User: The target is an SH3 domain-containing protein from Streptomyces, and the site consists mostly of strands and loops. The binder is an antibody Fv.

Target sequence: MKIRRALATAAATAALAGGLTAAPATADTNAAAVTCNGWGTHTDVDDWDEVRWDIPRAYIRSGPYAECSSEYTLGSAALVDISCYVVNDYGRKWTYVVYHTQGYIFHGWVYDVNLTYGGSRRAC

Starting binder: VH: QVQLVQSGAEVKKPGASVKVSCKASGYLYDDAFFHWVRQAPGQGLEWMGRIQYLRGLTKYAPRLQDRVTMTRDTSTSTVYMELSSLRSEDTAVYYCARDENGIIAYWGQGTTVTVSS VL: DVVMTQSPLSLPVTLGQPASISCKSSQSLVDDDGESQLNWFQQRPGQSPRRLIYEASKRDSGVPDRFSGSGSGTDFTLKISRVEAEDVGVYYCMQDLYDPNTFGQGTRLEIK

Computed backbone of the complex, before any changes:
Amino acid sequence: MKIRRALATAAATAALAGGLTAAPATADTNAAAVTCNGWGTHTDVDDWDEVRWDIPRAYIRSGPYAECSSEYTLGSAALVDISCYVVNDYGRKWTYVVYHTQGYIFHGWVYDVNLTYGGSRRAC
Amino acid sequence: QVQLVQSGAEVKKPGASVKVSCKASGYLYDDAFFHWVRQAPGQGLEWMGRIQYLRGLTKYAPRLQDRVTMTRDTSTSTVYMELSSLRSEDTAVYYCARDENGIIAYWGQGTTVTVSS
Amino acid sequence: DVVMTQSPLSLPVTLGQPASISCKSSQSLVDDDGESQLNWFQQRPGQSPRRLIYEASKRDSGVPDRFSGSGSGTDFTLKISRVEAEDVGVYYCMQDLYDPNTFGQGTRLEIK
């Protein structure tokens, strides 16, 4: 089974006030997961953004979902270079960023709601 | 390791100003924030504000915004908090603190400021 | 301002027994990524505060595993599974999602 979305599997439950009610067949994996890899690496940056000033932090994640592991935590107002965006299976926009700090380089996906200027305008 | 060393204790009269320094050593991210938090004798912690080290951008607690100024000197890895128009209620230990990944983590030793006539 | 309410304010505990500290916020501390922005600090007598827990449940480096945090949204708990003599001090919760950042009143843990 190919799991490309975080879908909850509804267990089929027969509950009747005199009959059976069948849920649709379980469509979820029991440990339903989003796909955190396979979205590519996009270090071809052409613009910049910043983490919003009115939030304490944002996360650079391994994939464009909040369920994906955090590779680095950006503080408020952190400046990021940006490449392109995707729309994940929930309809949420995530931007691929590159972040430099004291000789370290971090890159990955940031949720666009956390970015002051709304993230990249270029689709990956 | 990250260390924050603050300037020494101060005794001030009402109406004066105080400027406390906080020198950072060890690893320092360019996007780090420094916070100032004070603690009156026998009381809890009060957040005073923060300054972003690299760009000098500040956010102050509204109760203090007319009297507090935070600055930094990147050439000496030092941040400053200045509180003006001191009152006896400002008697406290003043802490600087630095974030790790956006969250307060490392604390200075504190600076006692006593305001008395 | 977000009001942080701790209970109890004074917590006498027998050495080796568990302790539990509650912290409630006046509004949700869940950010847009779904993380709860609630931190716990320990202040031993005469010392500066020390971070124990960040983001509700994440234990800081070097913090013993007898300390654990739980909760989400508005209701949070710090637990010490077995209190040791070195755990004496005041414990503060703190929210850093909203400005001004705010602390709870503190919970004073004592060995009875």

Model: Every structure and effect discussed here is predicted, not measured. H: and L: mark the binder's heavy and light chains, and target residues have no prefix. Numbering is sequential along each chain. The parent is the best design so far.

User: H:G102, in CDR-H3, hydrogen-bonds to R57 through its backbone. With G to A at position H:102, would you call the candidate stronger or weaker?

Model: Much stronger, as predicted, and it becomes the parent. Alanine keeps the bond and rests against R57. The pose shifts, bringing H:D30 to T101 and H:D31 to Y72, while H:N101 leaves T73. The added methyl probably helps both locally and by reseating the binder.

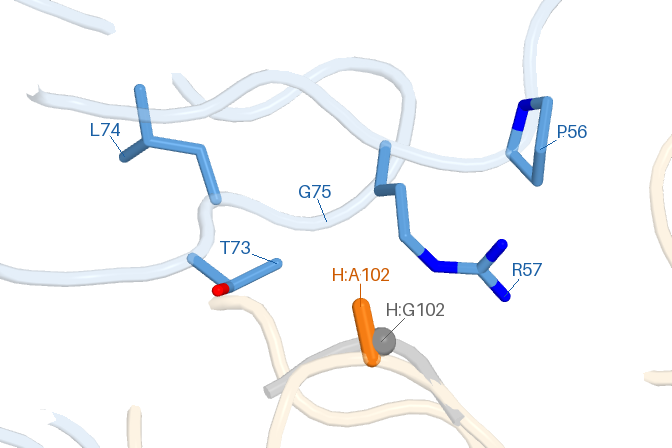
G to A at position H:102 near P56, R57 and T73, with the old binder overlaid on the new pose, the old residue gray, the new orange and the target blue. Throughout, dashed lines are the polar contacts of just the one model drawn; only those that persist from model to model count as bonds in the text.

User: H:F33 lies against W53 and S76. Weaker or stronger: F to Q at position H:33?

Model: Predicted stronger, so it carries forward. Glutamine hydrogen-bonds to the S76 backbone, which H:Q52 releases, and H:R50 gains a bond to the W53 backbone. An amide seems to suit this backbone better than a ring does.

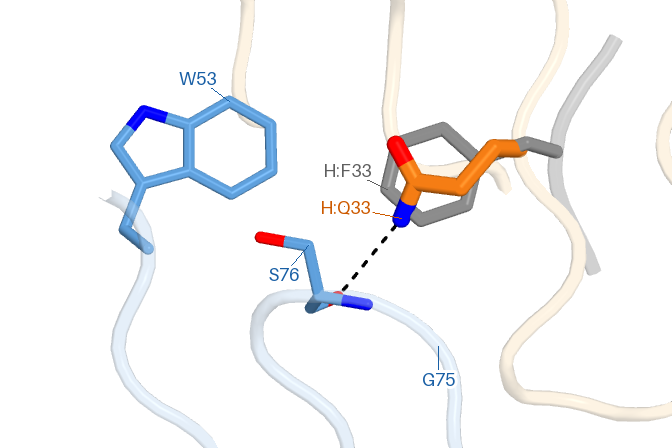
F to Q at position H:33, with W53, G75 and S76.

User: H:Y29 contacts Y72 and T101. True or false: Y to S at position H:29 leaves binding about equal?

Model: True in the prediction, and the parent stays. Serine only grazes those residues, so the ring appears dispensable.

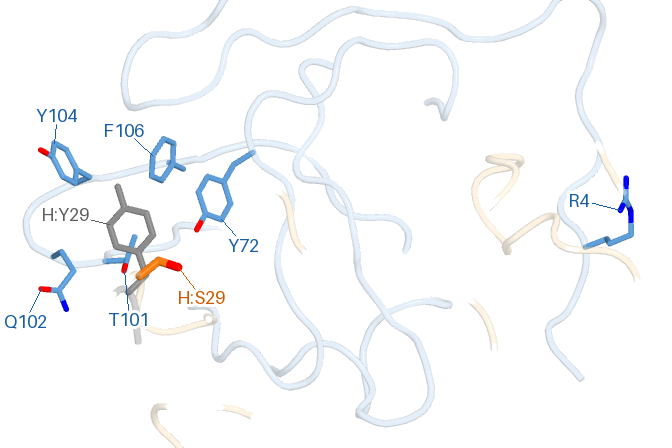
Y to S at position H:29, with Y72, T101 and Q102.

User: L:D33 touches Y59, forms a salt bridge with R61 and hydrogen-bonds to N114. Does D to G at position L:33 gain or lose affinity?

Model: It loses a great deal of predicted affinity and is dropped. Glycine hardly reaches R61, and neighbouring L:D32 loses its salt bridge with R52. Removing the carboxylate likely loosens CDR-L1's hold.

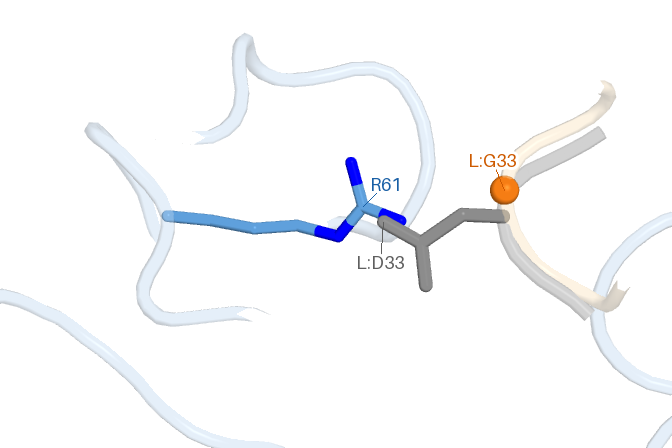
D to G at position L:33 near R61, with the old binder overlaid on the new pose.

User: H:I103 leans on R57, and L:D33 meets Y59, R61 and N114. With both I to W at position H:103 and D to E at position L:33, is the candidate stronger or weaker?

Model: Stronger as modelled, and both changes enter the parent. Tryptophan spans R57, Y59 and T73. Glutamate keeps aspartate's partners and also reaches A66 and Y111. Either extension could help; this candidate cannot separate them.

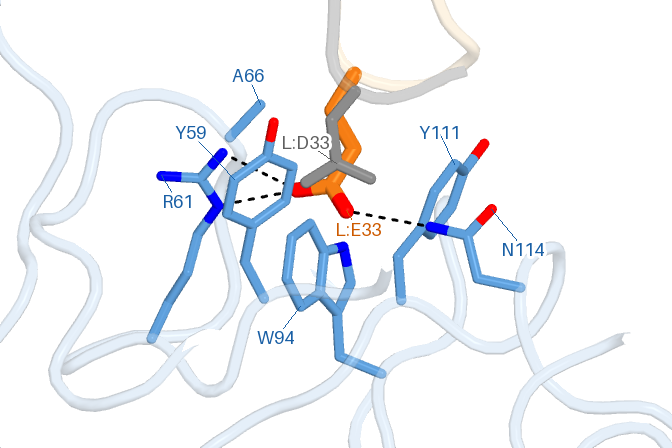
D to E at position L:33, with Y59, R61, A66, Y111 and N114.

User: H:W103 now covers R57, Y59 and T73. Weaker or stronger: W to F at position H:103?

Model: Neither, by prediction, so tryptophan stays. Phenylalanine retains only R57, suggesting that the wider coverage adds little.

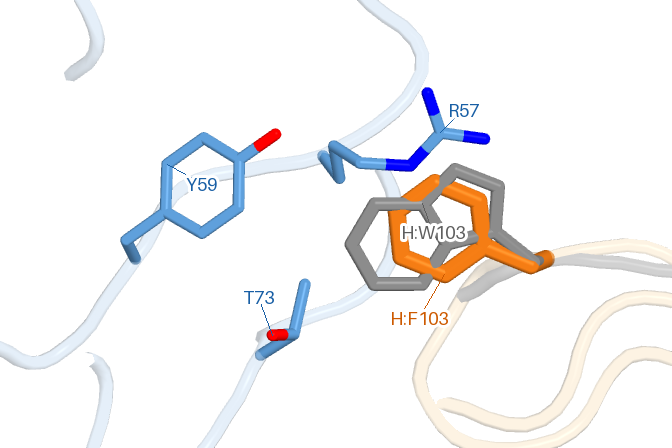
W to F at position H:103, with R57, Y59 and T73.

User: H:R55 forms a salt bridge with E50, bonds to the A77 backbone and touches L79. The claim is that R to P at position H:55 binds about as well as the parent. True or false?

Model: False; predicted binding is far worse, and arginine stays. Proline makes no lasting target contact, and CDR-H1 loses contacts with Y72, T101 and Y104. The missing charge and hydrogen-bond donors probably matter, and proline may also distort the loop.

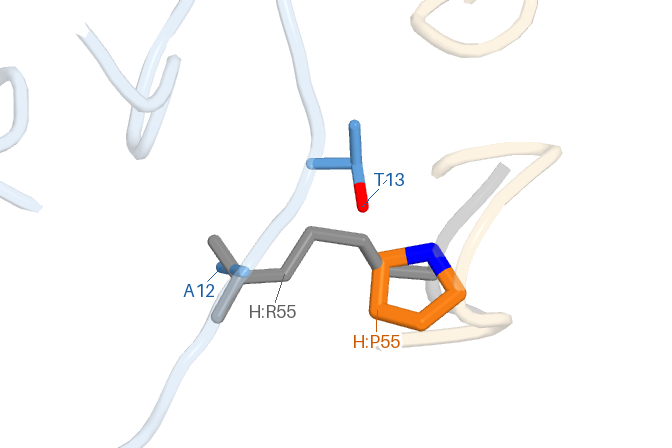
R to P at position H:55 near A12 and T13, with the old binder overlaid on the new pose.

User: Return to H:W103, against R57, Y59 and T73. Tell me whether W to V at position H:103 gains or loses affinity.

Model: Neither; computed affinity is similar, and the parent stands. Valine merely brushes R57, while L:Q37 settles against R57 and L:E55 against Y59. Bulk seems unnecessary here, which hints, without proving it, that L:E33 supplies the paired changes' gain.

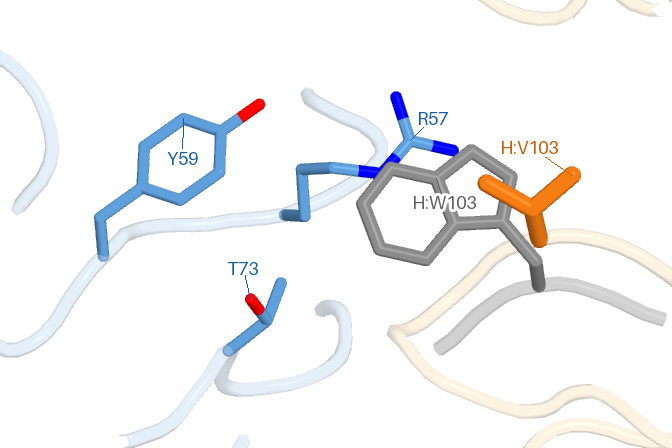
W to V at position H:103, with R57, Y59 and T73.

User: H:D31 hydrogen-bonds to Y72, Y99 and the G75 backbone, and touches A78. Would D to Y at position H:31 make a stronger or weaker binder?

Model: Far weaker in the prediction, so it is set aside. Tyrosine bonds to Y72 and the T73 backbone and lies along L74, G75, A78 and Y99. However, the bonds to Y99 and G75 disappear, as do neighbouring CDR-H1 contacts. A bulky ring apparently cannot replace the compact polar network.

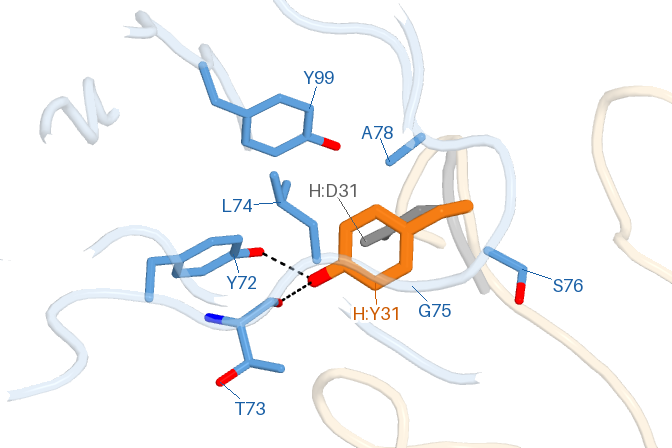
D to Y at position H:31 near Y72, G75 and Y99, with the old binder overlaid on the new pose.

User: H:Y27 bonds to the T101 and Q102 backbones and rests on Q102 and Y104, while H:T58 grazes W53. Weaker or stronger: Y to S at position H:27 with T to V at position H:58?

Model: Neither, as computed, and neither is kept. Serine scarcely meets Q102, and valine still only grazes W53. The tyrosine's contacts look expendable, though the changes could offset each other.

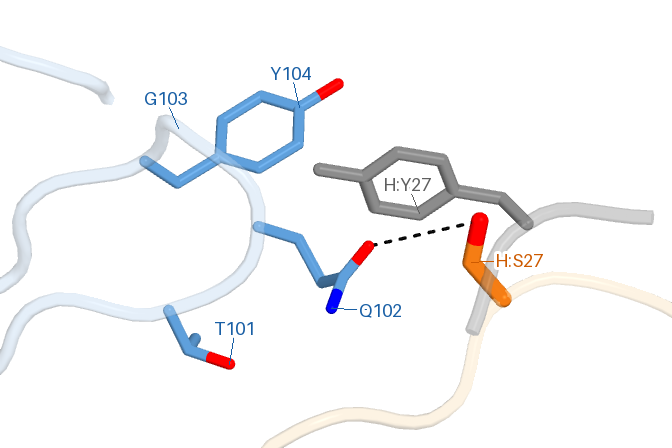
Y to S at position H:27, with T101, Q102 and Y104.

User: L:D96 forms a salt bridge with R57. True or false: D to L at position L:96 binds about as well as the parent?

Model: False; it is predicted to bind worse and is dropped. Leucine only skims P56 and R57, and H:W103 loses Y59 and T73. The likely cost is taking a negative partner away from R57.

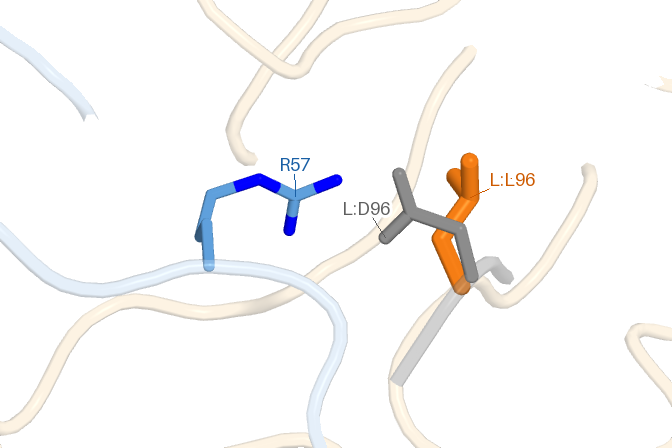
D to L at position L:96, with R57.

User: H:Q52 sits against W53. Does Q to I at position H:52 gain or lose affinity?

Model: It loses predicted affinity, so glutamine stays. Isoleucine still meets W53, so the local contact does not explain the loss. CDR-H1 contacts with Y72, T101 and Y104 vanish, perhaps because the branched side chain alters the fit.

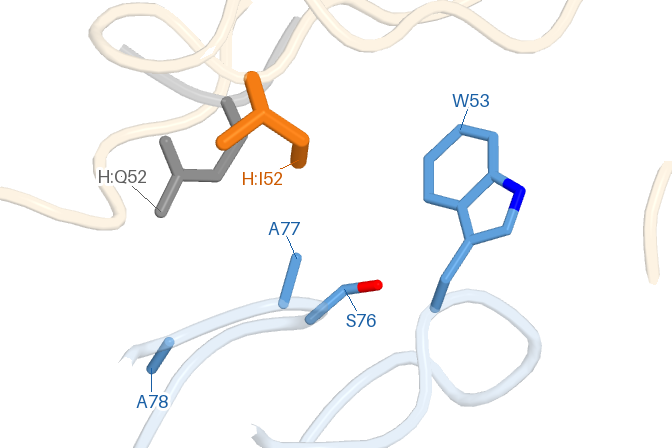
Q to I at position H:52, with W53, S76, A77 and A78.

User: H:K59 also touches W53. With K to R at position H:59, would you expect a stronger or weaker binder?

Model: Neither; expected binding is comparable, and lysine stays. Arginine keeps the W53 contact, plausibly because it too is long and positive.

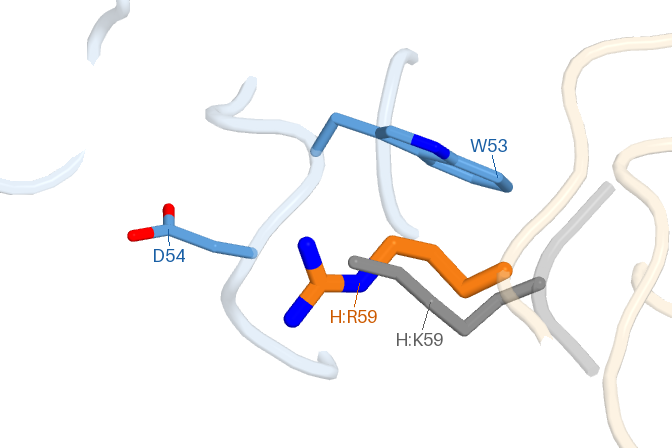
K to R at position H:59, with W53 and D54.

User: Take H:D31 again, bonded to Y72, G75 and Y99. Weaker or stronger: D to L at position H:31?

Model: Much weaker as modelled, and the parent stands. Leucine touches A78 and Y99 without the hydrogen bonds, and nearby CDR-H1 contacts fall away. Together with tyrosine, this suggests that the position needs a small hydrogen-bond acceptor.

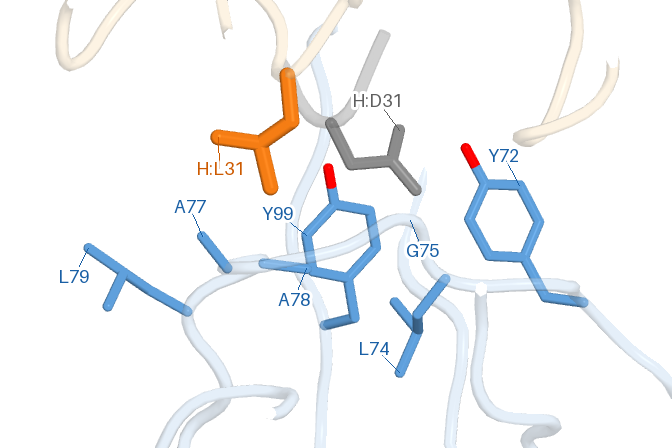
D to L at position H:31, with Y72, G75, A78 and Y99.

User: H:Y29 now lies against Y72, T101 and Y104. True or false: Y to F at position H:29 leaves binding about equal?

Model: True, by prediction, so tyrosine remains. Phenylalanine keeps those contacts and adds Q102 and F106. Since serine is also tolerated, this packing probably contributes little.

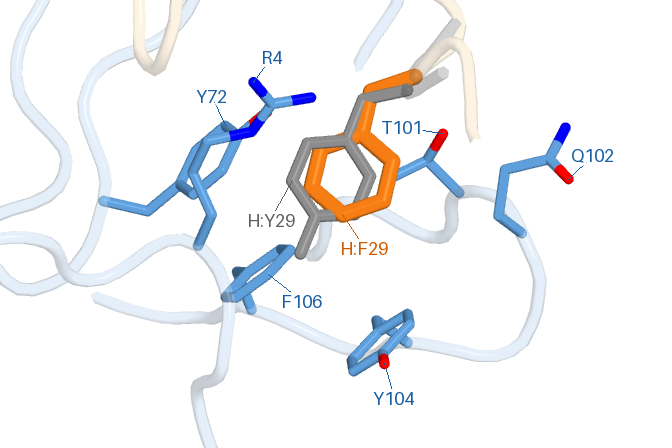
Y to F at position H:29, with Y72, T101, Y104 and F106.

User: L:E55 hydrogen-bonds to Y59. Tell me whether E to D at position L:55 gains or loses affinity.

Model: It loses computed affinity and is not kept. Aspartate has no stable target contact, and H:W103 slips off Y59 and T73. The charge is unchanged, so shorter reach is the likely cause.

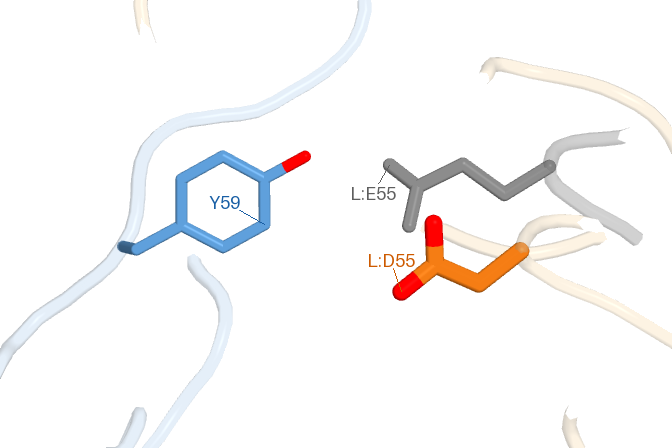
E to D at position L:55, with Y59.

User: H:L28 hardly contacts Q102. Would L to I at position H:28 be stronger or weaker?

Model: Neither in the prediction, and leucine stays. Isoleucine's backbone bonds to Q102 while H:Q33 loses its bond to S76, possibly an even trade.

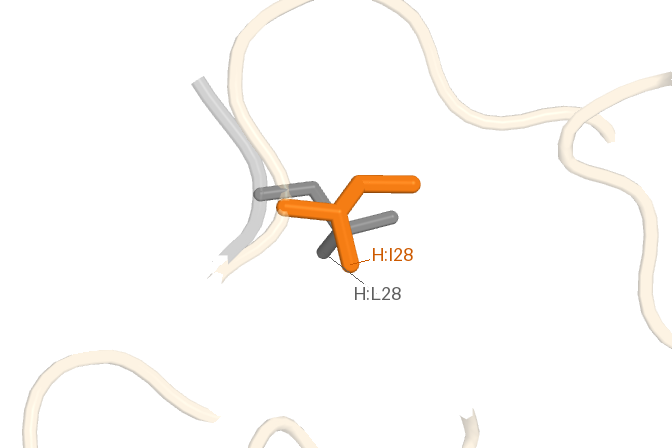
L to I at position H:28, with no target residue close enough to draw.

User: Which candidate ranks best overall?

Model: The one combining G to A at position H:102, F to Q at position H:33, I to W at position H:103 and D to E at position L:33. It is predicted to bind far better than the start, and its interface is modelled with confidence.

Its sequence: VH: QVQLVQSGAEVKKPGASVKVSCKASGYLYDDAQFHWVRQAPGQGLEWMGRIQYLRGLTKYAPRLQDRVTMTRDTSTSTVYMELSSLRSEDTAVYYCARDENAWIAYWGQGTTVTVSS VL: DVVMTQSPLSLPVTLGQPASISCKSSQSLVDDEGESQLNWFQQRPGQSPRRLIYEASKRDSGVPDRFSGSGSGTDFTLKISRVEAEDVGVYYCMQDLYDPNTFGQGTRLEIK

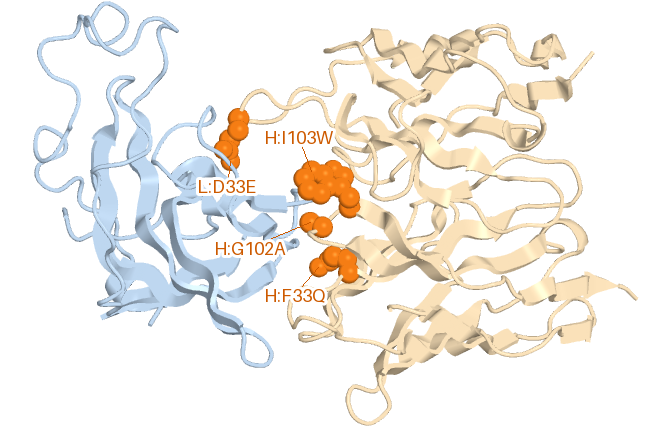
The final complex, with the target pale blue, the binder pale orange and side chains that differ from the start as orange spheres.

User: What does this target want from a binder?

Model: The predictions favor matched charges: an acid at L:33 facing R61, aspartate at L:96 facing R57, and arginine at H:55 facing E50. They also favor polar groups of suitable length, with H:D31 among Y72, G75 and Y99, H:Q33 at the S76 backbone, and L:E55 reaching Y59. Alanine is preferred to glycine at H:102 against R57, and glutamine to isoleucine at H:52 beside W53.

H:28, H:29, H:59 and H:103 tolerate the changes tried, as do H:27 and H:58 when changed together, so extra aromatic contact alone seems to offer little. The predictions argue against removing the salt bridges, shortening L:E55, or putting a bulky or hydrophobic side chain at H:31.